# Mutating a minibinder against ribosomal protein bS6

The starting design was an 88-residue minibinder that sat with its three strands against the strands of small ribosomal subunit protein bS6 from a Deltaproteobacteria bacterium.

Target: MQQYETLFVLHPEVPEAHVREIIERAKKLLEGMGAQVGQVHEWGLRDLAYPIQKLRRGNYVVIEYAATGEAVRELERTLRIADEVLRYISVRAAEVTRKVRPSRRKPVRPAAVADAPATVE

Starting binder: GNIYFNEKNFGEEMADELIEALQEAGFEIESVTAKRIPDGDAVLVRITFPDGSKAPVGEFMDEDDMKDFNGEEFIKKIVKVVEELYNQ

This is the structural model for those sequences.
Amino acid sequence: MQQYETLFVLHPEVPEAHVREIIERAKKLLEGMGAQVGQVHEWGLRDLAYPIQKLRRGNYVVIEYAATGEAVRELERTLRIADEVLRYISVRAAEVTRKVRPSRRKPVRPAAVADAPATVE
Amino acid sequence: GNIYFNEKNFGEEMADELIEALQEAGFEIESVTAKRIPDGDAVLVRITFPDGSKAPVGEFMDEDDMKDFNGEEFIKKIVKVVEELYNQ
């Protein structure tokens, strides 16, 4: 059992009710394989850095869960065949590319970002 | 300037640039996970903050996108996601 995160991107025209159905199906699949589903993040409709099938936006969902590798593969198989799912990716929570050492706040970084000019959109 | 990530070190170079960009924007970062899945045409970026919260960002690229990959634009979009999460 390891902690995993699976991000998947749904077609922007998928209705919100259908998004929740897809999420519920994913959760039930994982739970049926003995996984423990944690938080589900519905990040909503977001711009894509790179178009998918000429779509410039996608609906982002992240599921955090503890599972075996077998459960992850089965979830991914289900996502792969779902017409509503544009892309998906899974990563182990323990997978870290760079860890930032705790350092004091950067003294040269002022709080000016919090005081951005009123011309912000 | 343009930022280009080496295929062999894509995740490491992306993470280094992202950490710098997020710190420049005033965020304190615990760790970054940056992974490319060539089979799935996907890049995952997961940012972990010191309070344990996370901002997973997935971006997806086909073969043509990889030829025109712009690391600077990619990093800027990720920083924007983090800003939206924290309402900086």

The binder's first strand paired with the backbone of target Thr97, Arg98 and Val100, with its second helix alongside. Binder Phe60 lay in a largely hydrophobic patch, and binder Arg46 formed a salt bridge with target Glu5. All structures and binding effects were computed, not measured. Each design was made from the best so far, called the incumbent, and compared with it.

## 1. p.Thr33Ser

Binder Thr33, in the first strand, touched target Glu95 and hydrogen-bonded to its backbone. The p.Thr33Ser mutation was predicted to leave affinity about unchanged, so the starting design stayed. Serine kept the hydrogen bond without the packing, suggesting that threonine's methyl group added little.

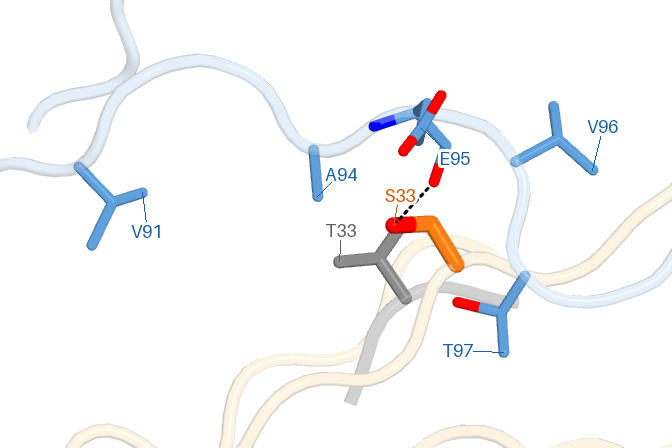
The p.Thr33Ser site, with the old side chain gray, the new one orange, and target residues including Glu95 and Val96 blue. The close-ups each come from a single predicted structure, whose polar contacts are dashed; only those that persist from model to model count as bonds in the text.

## 2. p.Glu12Leu/p.Arg46Glu

Binder Glu12, in the second helix, rested against target Arg98, while binder Arg46, in the second strand, paired with target Glu5. With p.Glu12Leu/p.Arg46Glu, predicted association was strongly disfavored relative to the incumbent. No reliable pose emerged. A negative charge facing target Glu5 may have been repelled, although the two mutations were not separated.

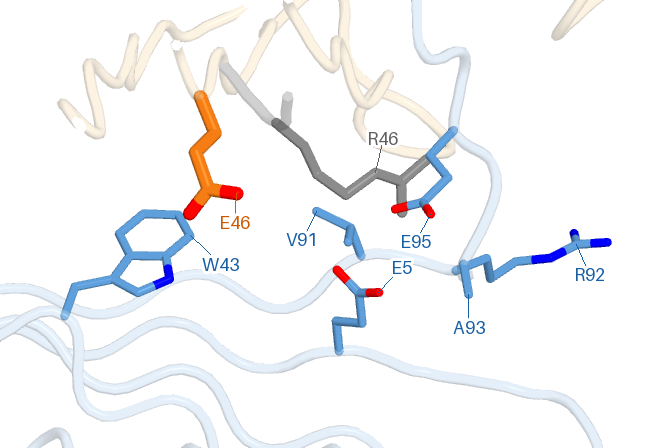
The p.Arg46Glu site with target Glu5, Trp43, Val91 and Glu95.

## 3. p.Asp65Glu

Binder Asp65 lay in a loop against target Tyr50. The p.Asp65Glu variant roughly kept its predicted affinity and was not adopted. The longer glutamate left the tyrosine and only grazed target Pro51, so the original contact was probably a minor one.

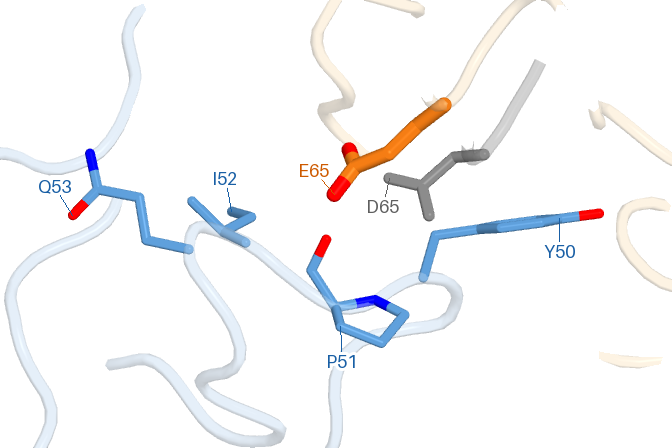
The p.Asp65Glu site with target Tyr50, Pro51, Ile52 and Gln53.

## 4. p.Gln88Asn

Gln88, the binder's C-terminal residue, had no lasting contact with the target. The p.Gln88Asn form was predicted to perform on a par with the incumbent, which stayed. Asparagine found no partner either, as might be expected of a shorter amide away from the interface.

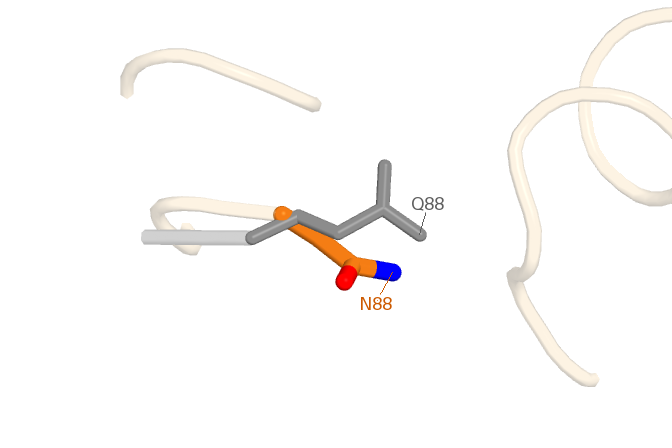
The p.Gln88Asn site, with the old binder laid onto the new pose and no target residue close enough to draw.

## 5. p.Ala25Trp/p.Gly26Leu

Binder Ala25 ended the second helix with a backbone hydrogen bond to target Arg109, which binder Gly26 brushed from the following loop. With p.Ala25Trp/p.Gly26Leu, the binder was predicted to bind far more weakly than the incumbent. It could not be placed with confidence. The bulky side chains may have crowded the helix end, or the turn may have needed glycine's backbone freedom.

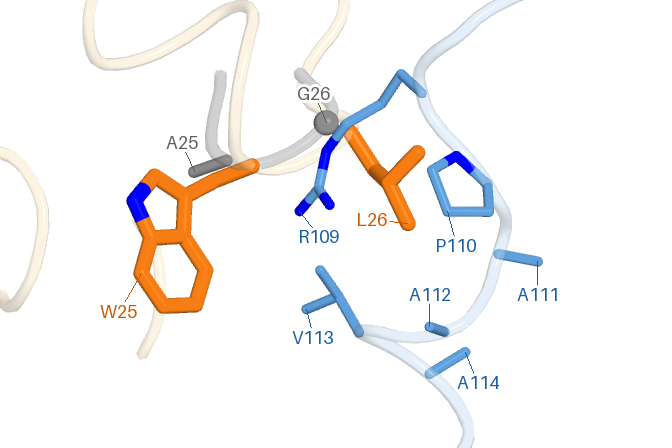
The p.Ala25Trp/p.Gly26Leu variant laid onto the earlier pose, with target Arg109 through Ala114.

## 6. p.Asn6Ser/p.Glu24Asp

Neither Asn6 in the binder's first helix nor Glu24 in its second touched the target consistently. With p.Asn6Ser/p.Glu24Asp in place, computed binding was about the same, and the starting design remained the incumbent. The replacements also made no regular contact, which probably explained the tolerance. Binder Lys54 gained packing against target Glu5 without evident benefit.

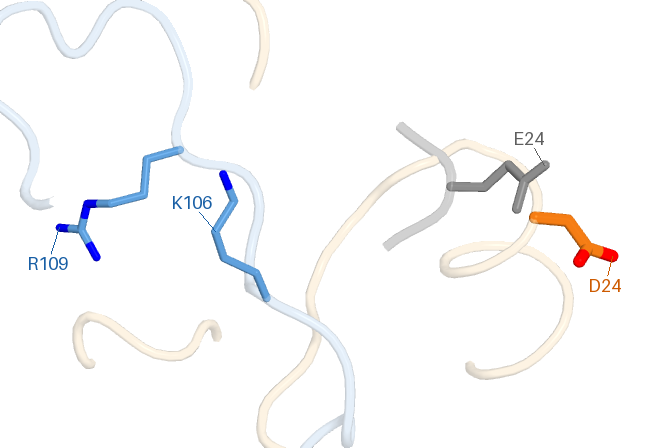
The p.Glu24Asp site with target Lys106 and Arg109.

## 7. p.Ala55Val/p.Lys77Phe

Binder Ala55, in the third strand, just reached target Trp43, and binder Lys77, in the third helix, leaned on target Ala49. The p.Ala55Val/p.Lys77Phe pair registered a large predicted affinity gain and became the incumbent.

Phe77 spread across target Asp47, Leu48 and Ala49, while Val55 had no persistent contact in this model. Elsewhere, binder Gly40 gained a backbone hydrogen bond to target Arg87, binder Lys54 a salt bridge to target Glu64, and binder Pro56 packing against target His41. An aromatic ring plausibly covered the nonpolar start of the target loop better than a flexible, charged lysine. Valine, which favors strands, may also have steadied the binder, so neither mutation could take sole credit.

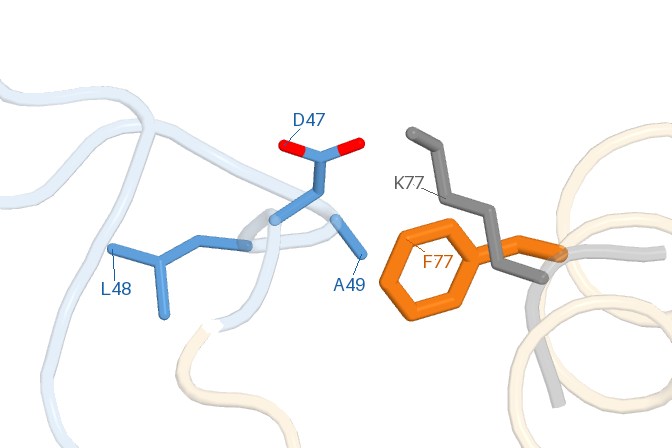
The p.Lys77Phe site with target Asp47, Leu48 and Ala49.

## 8. p.Tyr86His

Tyr86, late in the binder's third helix, had no regular target partner. For the binder carrying p.Tyr86His, predicted association matched the incumbent's, and the mutation was not kept. Histidine likewise stayed clear of the target. At target Trp43, a backbone hydrogen bond from binder Pro56 appeared and packing from binder Val57 disappeared, apparently with little net effect.

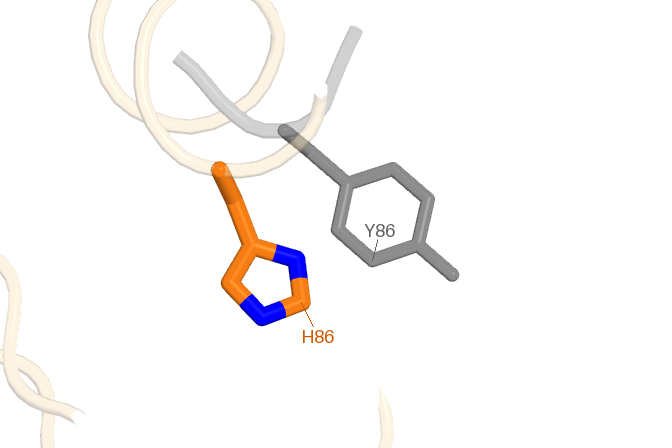
The p.Tyr86His site, with the old binder laid onto the new pose and no target residue within drawing range.

## 9. p.Arg46His/p.Phe69Thr

Binder Arg46 held its salt bridge to target Glu5, and binder Phe69, in a loop, lightly touched target Tyr50. The p.Arg46His/p.Phe69Thr variant lost predicted affinity. His46 met target Glu5 with packing and a hydrogen bond, and Thr69 hydrogen-bonded to target Tyr50, but binder Leu44 came off target Val91. A mostly neutral histidine may have been a poor substitute for arginine's charge, though removing the phenyl ring could also have contributed.

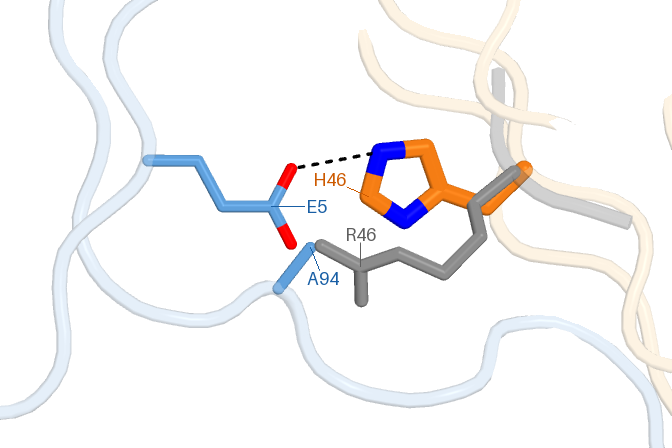
The p.Arg46His site with target Glu5 and Ala94.

## 10. p.Ile29Ala

Binder Ile29, in the first strand, packed against target Val100. The p.Ile29Ala form was predicted to perform worse than the incumbent. Alanine lost that contact and the pose shifted. Target Arg98 gained packing from binder Thr33 but lost its contacts with binder Ala15 and Asp16, including a salt bridge. Isoleucine's hydrophobic bulk probably helped hold this end of the interface in position.

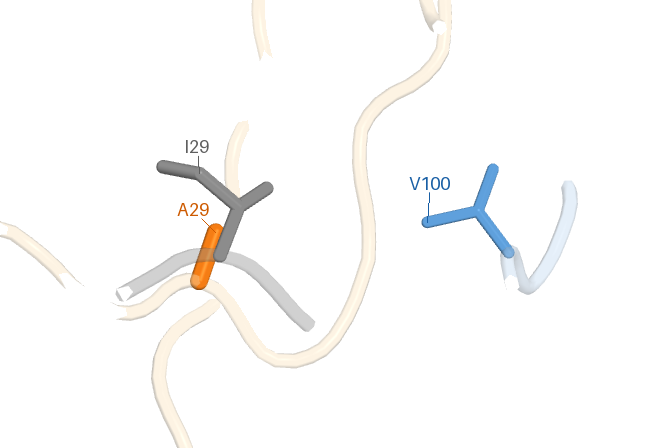
The p.Ile29Ala site with target Val100.

## 11. p.Ser31Trp

Binder Ser31, in the same strand, sat against target Val96 and Lys99. The p.Ser31Trp binder was computed to bind much more weakly than the incumbent. Tryptophan touched the same two residues. Binder Arg46 gained contacts with target Ala93 and Glu95, while binder Gly40 lost its hydrogen bond to target Arg87. These changes did not explain so large a drop, although the bulky ring may have strained the strand pairing.

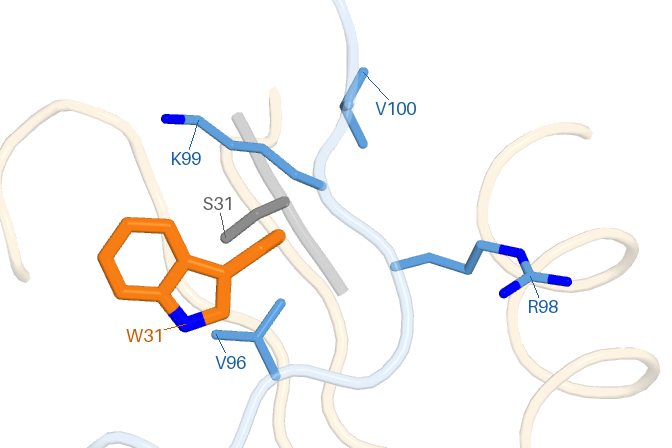
The p.Ser31Trp site with target Val96, Arg98, Lys99 and Val100.

## 12. p.Leu44Pro/p.Phe60Met

Binder Leu44, in the second strand, touched target Val91. Binder Phe60, in the third, nestled among target Leu7, Val9, Ile52, Arg87, Tyr88 and Ile89. With p.Leu44Pro/p.Phe60Met in place, predicted binding was far weaker than for the incumbent, and no dependable pose was found. Proline lacks the backbone NH used in strand pairing, and methionine lacks a broad, flat ring, so either could have been responsible.

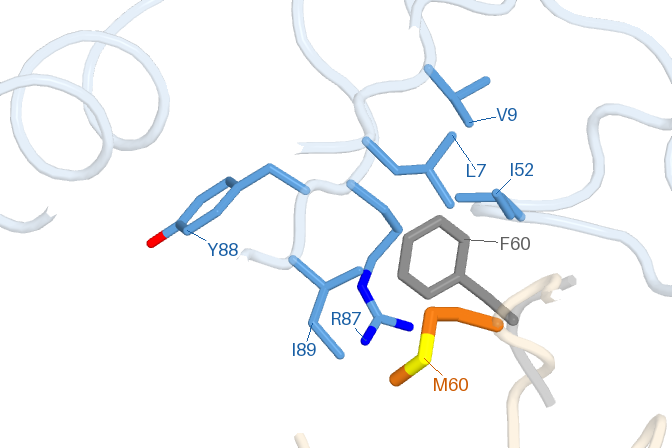
The p.Phe60Met site, with the variant laid onto the earlier pose, beside target Leu7, Val9, Ile52 and Ile89.

## 13. p.Ala34Gln

Binder Ala34, in the first strand, hydrogen-bonded through its backbone to target Thr97. The p.Ala34Gln mutation was flagged as a predicted affinity gain and joined the incumbent.

Glutamine kept the same bond and added no contact of its own. Binder Thr33 gained packing against target Val96, and binder Lys35 reached target Ile89 and hydrogen-bonded to the backbone of target Ser90. Binder Ser31, Gly40 and Leu44 lost contacts with target Lys99, Arg87 and Val91, respectively. The benefit may have come indirectly, from the strand settling differently.

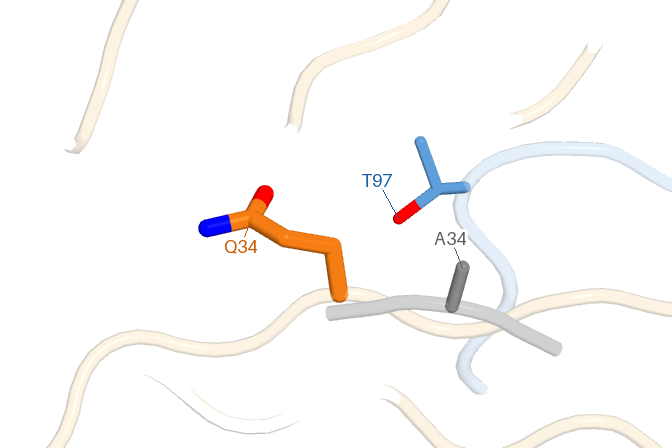
The p.Ala34Gln site with target Thr97, the old binder laid onto the new pose.

## 14. p.Val32Ser

Binder Val32 joined the first strand to target Thr97 and Arg98 through backbone hydrogen bonds. For the binder carrying p.Val32Ser, modelled association was heavily disfavored relative to the incumbent, and its placement was uncertain. Serine offers the same backbone groups, so valine's branched, nonpolar side chain probably held the strand in shape for pairing.

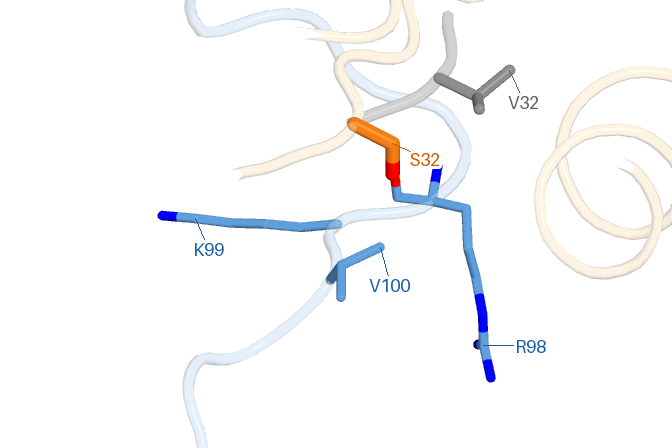
The p.Val32Ser variant laid onto the earlier pose, with target Arg98, Lys99 and Val100.

## 15. p.Phe60Pro

In the incumbent, binder Phe60 contacted target Leu7, Val9, Arg87, Tyr88 and Ile89. The p.Phe60Pro variant suffered a large loss of predicted affinity and yielded no trustworthy pose. Proline probably left the hydrophobic patch poorly covered and may also have distorted the binder's third strand.

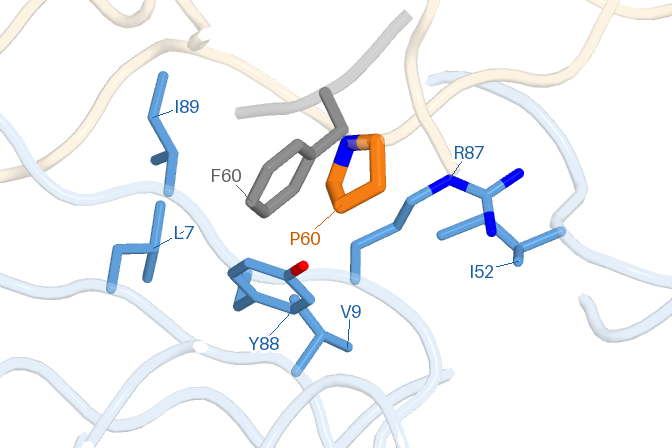
The p.Phe60Pro variant laid onto the earlier pose, with target Leu7, Val9, Tyr88 and Ile89.

## 16. p.Val57Leu/p.Val81Ala

Binder Val57, in the third strand, had no stable target contact, and binder Val81, in the third helix, skimmed the target's Arg46. The p.Val57Leu/p.Val81Ala form was predicted to perform about as well as the incumbent and was not adopted. Both replacements behaved like the valines. Binder Thr33, Asp62 and Phe69 lost contacts with target Val96, Arg87 and Tyr50, respectively, suggesting that those were dispensable here.

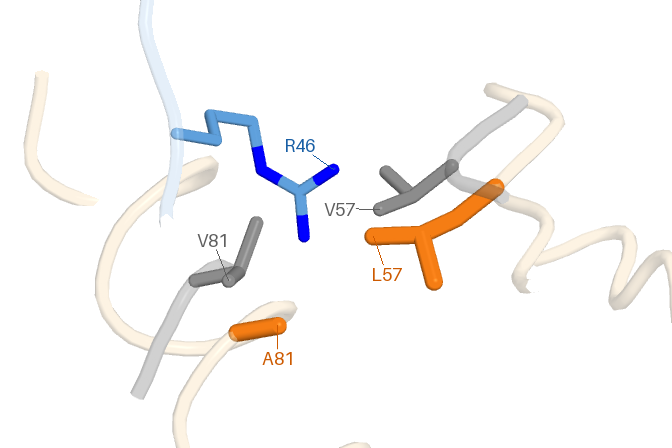
The p.Val57Leu/p.Val81Ala sites with target Arg46.

## The best design and what the target favored

The best design was design 13, carrying p.Ala34Gln/p.Ala55Val/p.Lys77Phe. It was predicted to bind far better than the start, and its interface was modelled with confidence.

Final binder: GNIYFNEKNFGEEMADELIEALQEAGFEIESVTQKRIPDGDAVLVRITFPDGSKVPVGEFMDEDDMKDFNGEEFIKFIVKVVEELYNQ

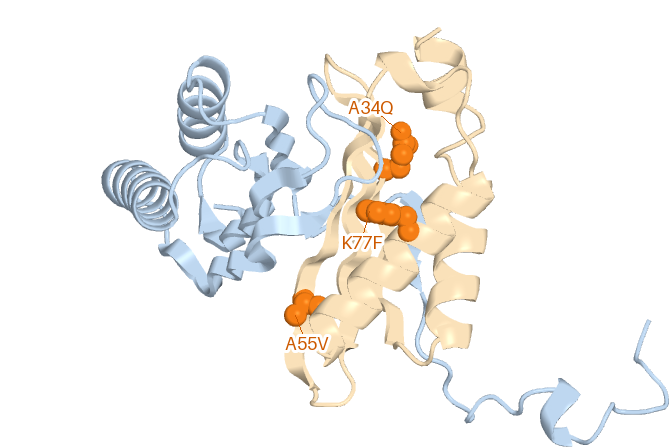
The whole final complex, with the target pale blue, the binder pale orange, and the side chains that differ from the start as orange spheres.

The predictions favored a well-supported first strand running along target Glu95 to Val100. On the binder, that meant branched hydrophobic residues at Ile29 and Val32, a small residue at Ser31, threonine or serine at position 33, and glutamine over alanine at position 34.

They also favored nonpolar cover, with binder Phe60 on the patch around target Leu7, Val9 and Ile89, and binder Phe77 on target Asp47 to Ala49. Phe77 was only tested together with binder Val55, which touched target Trp43 in the final model. Complementary charges completed the interface, with binder Arg46 facing target Glu5 and binder Asp16, never mutated, facing target Arg98.

The predictions argued against alanine at binder position 29, tryptophan at 31, serine at 32 and proline at 60. On the weaker evidence of paired mutations, they also favored keeping the positive charge at binder position 46 and avoiding proline at 44 and bulky side chains at 25 and 26.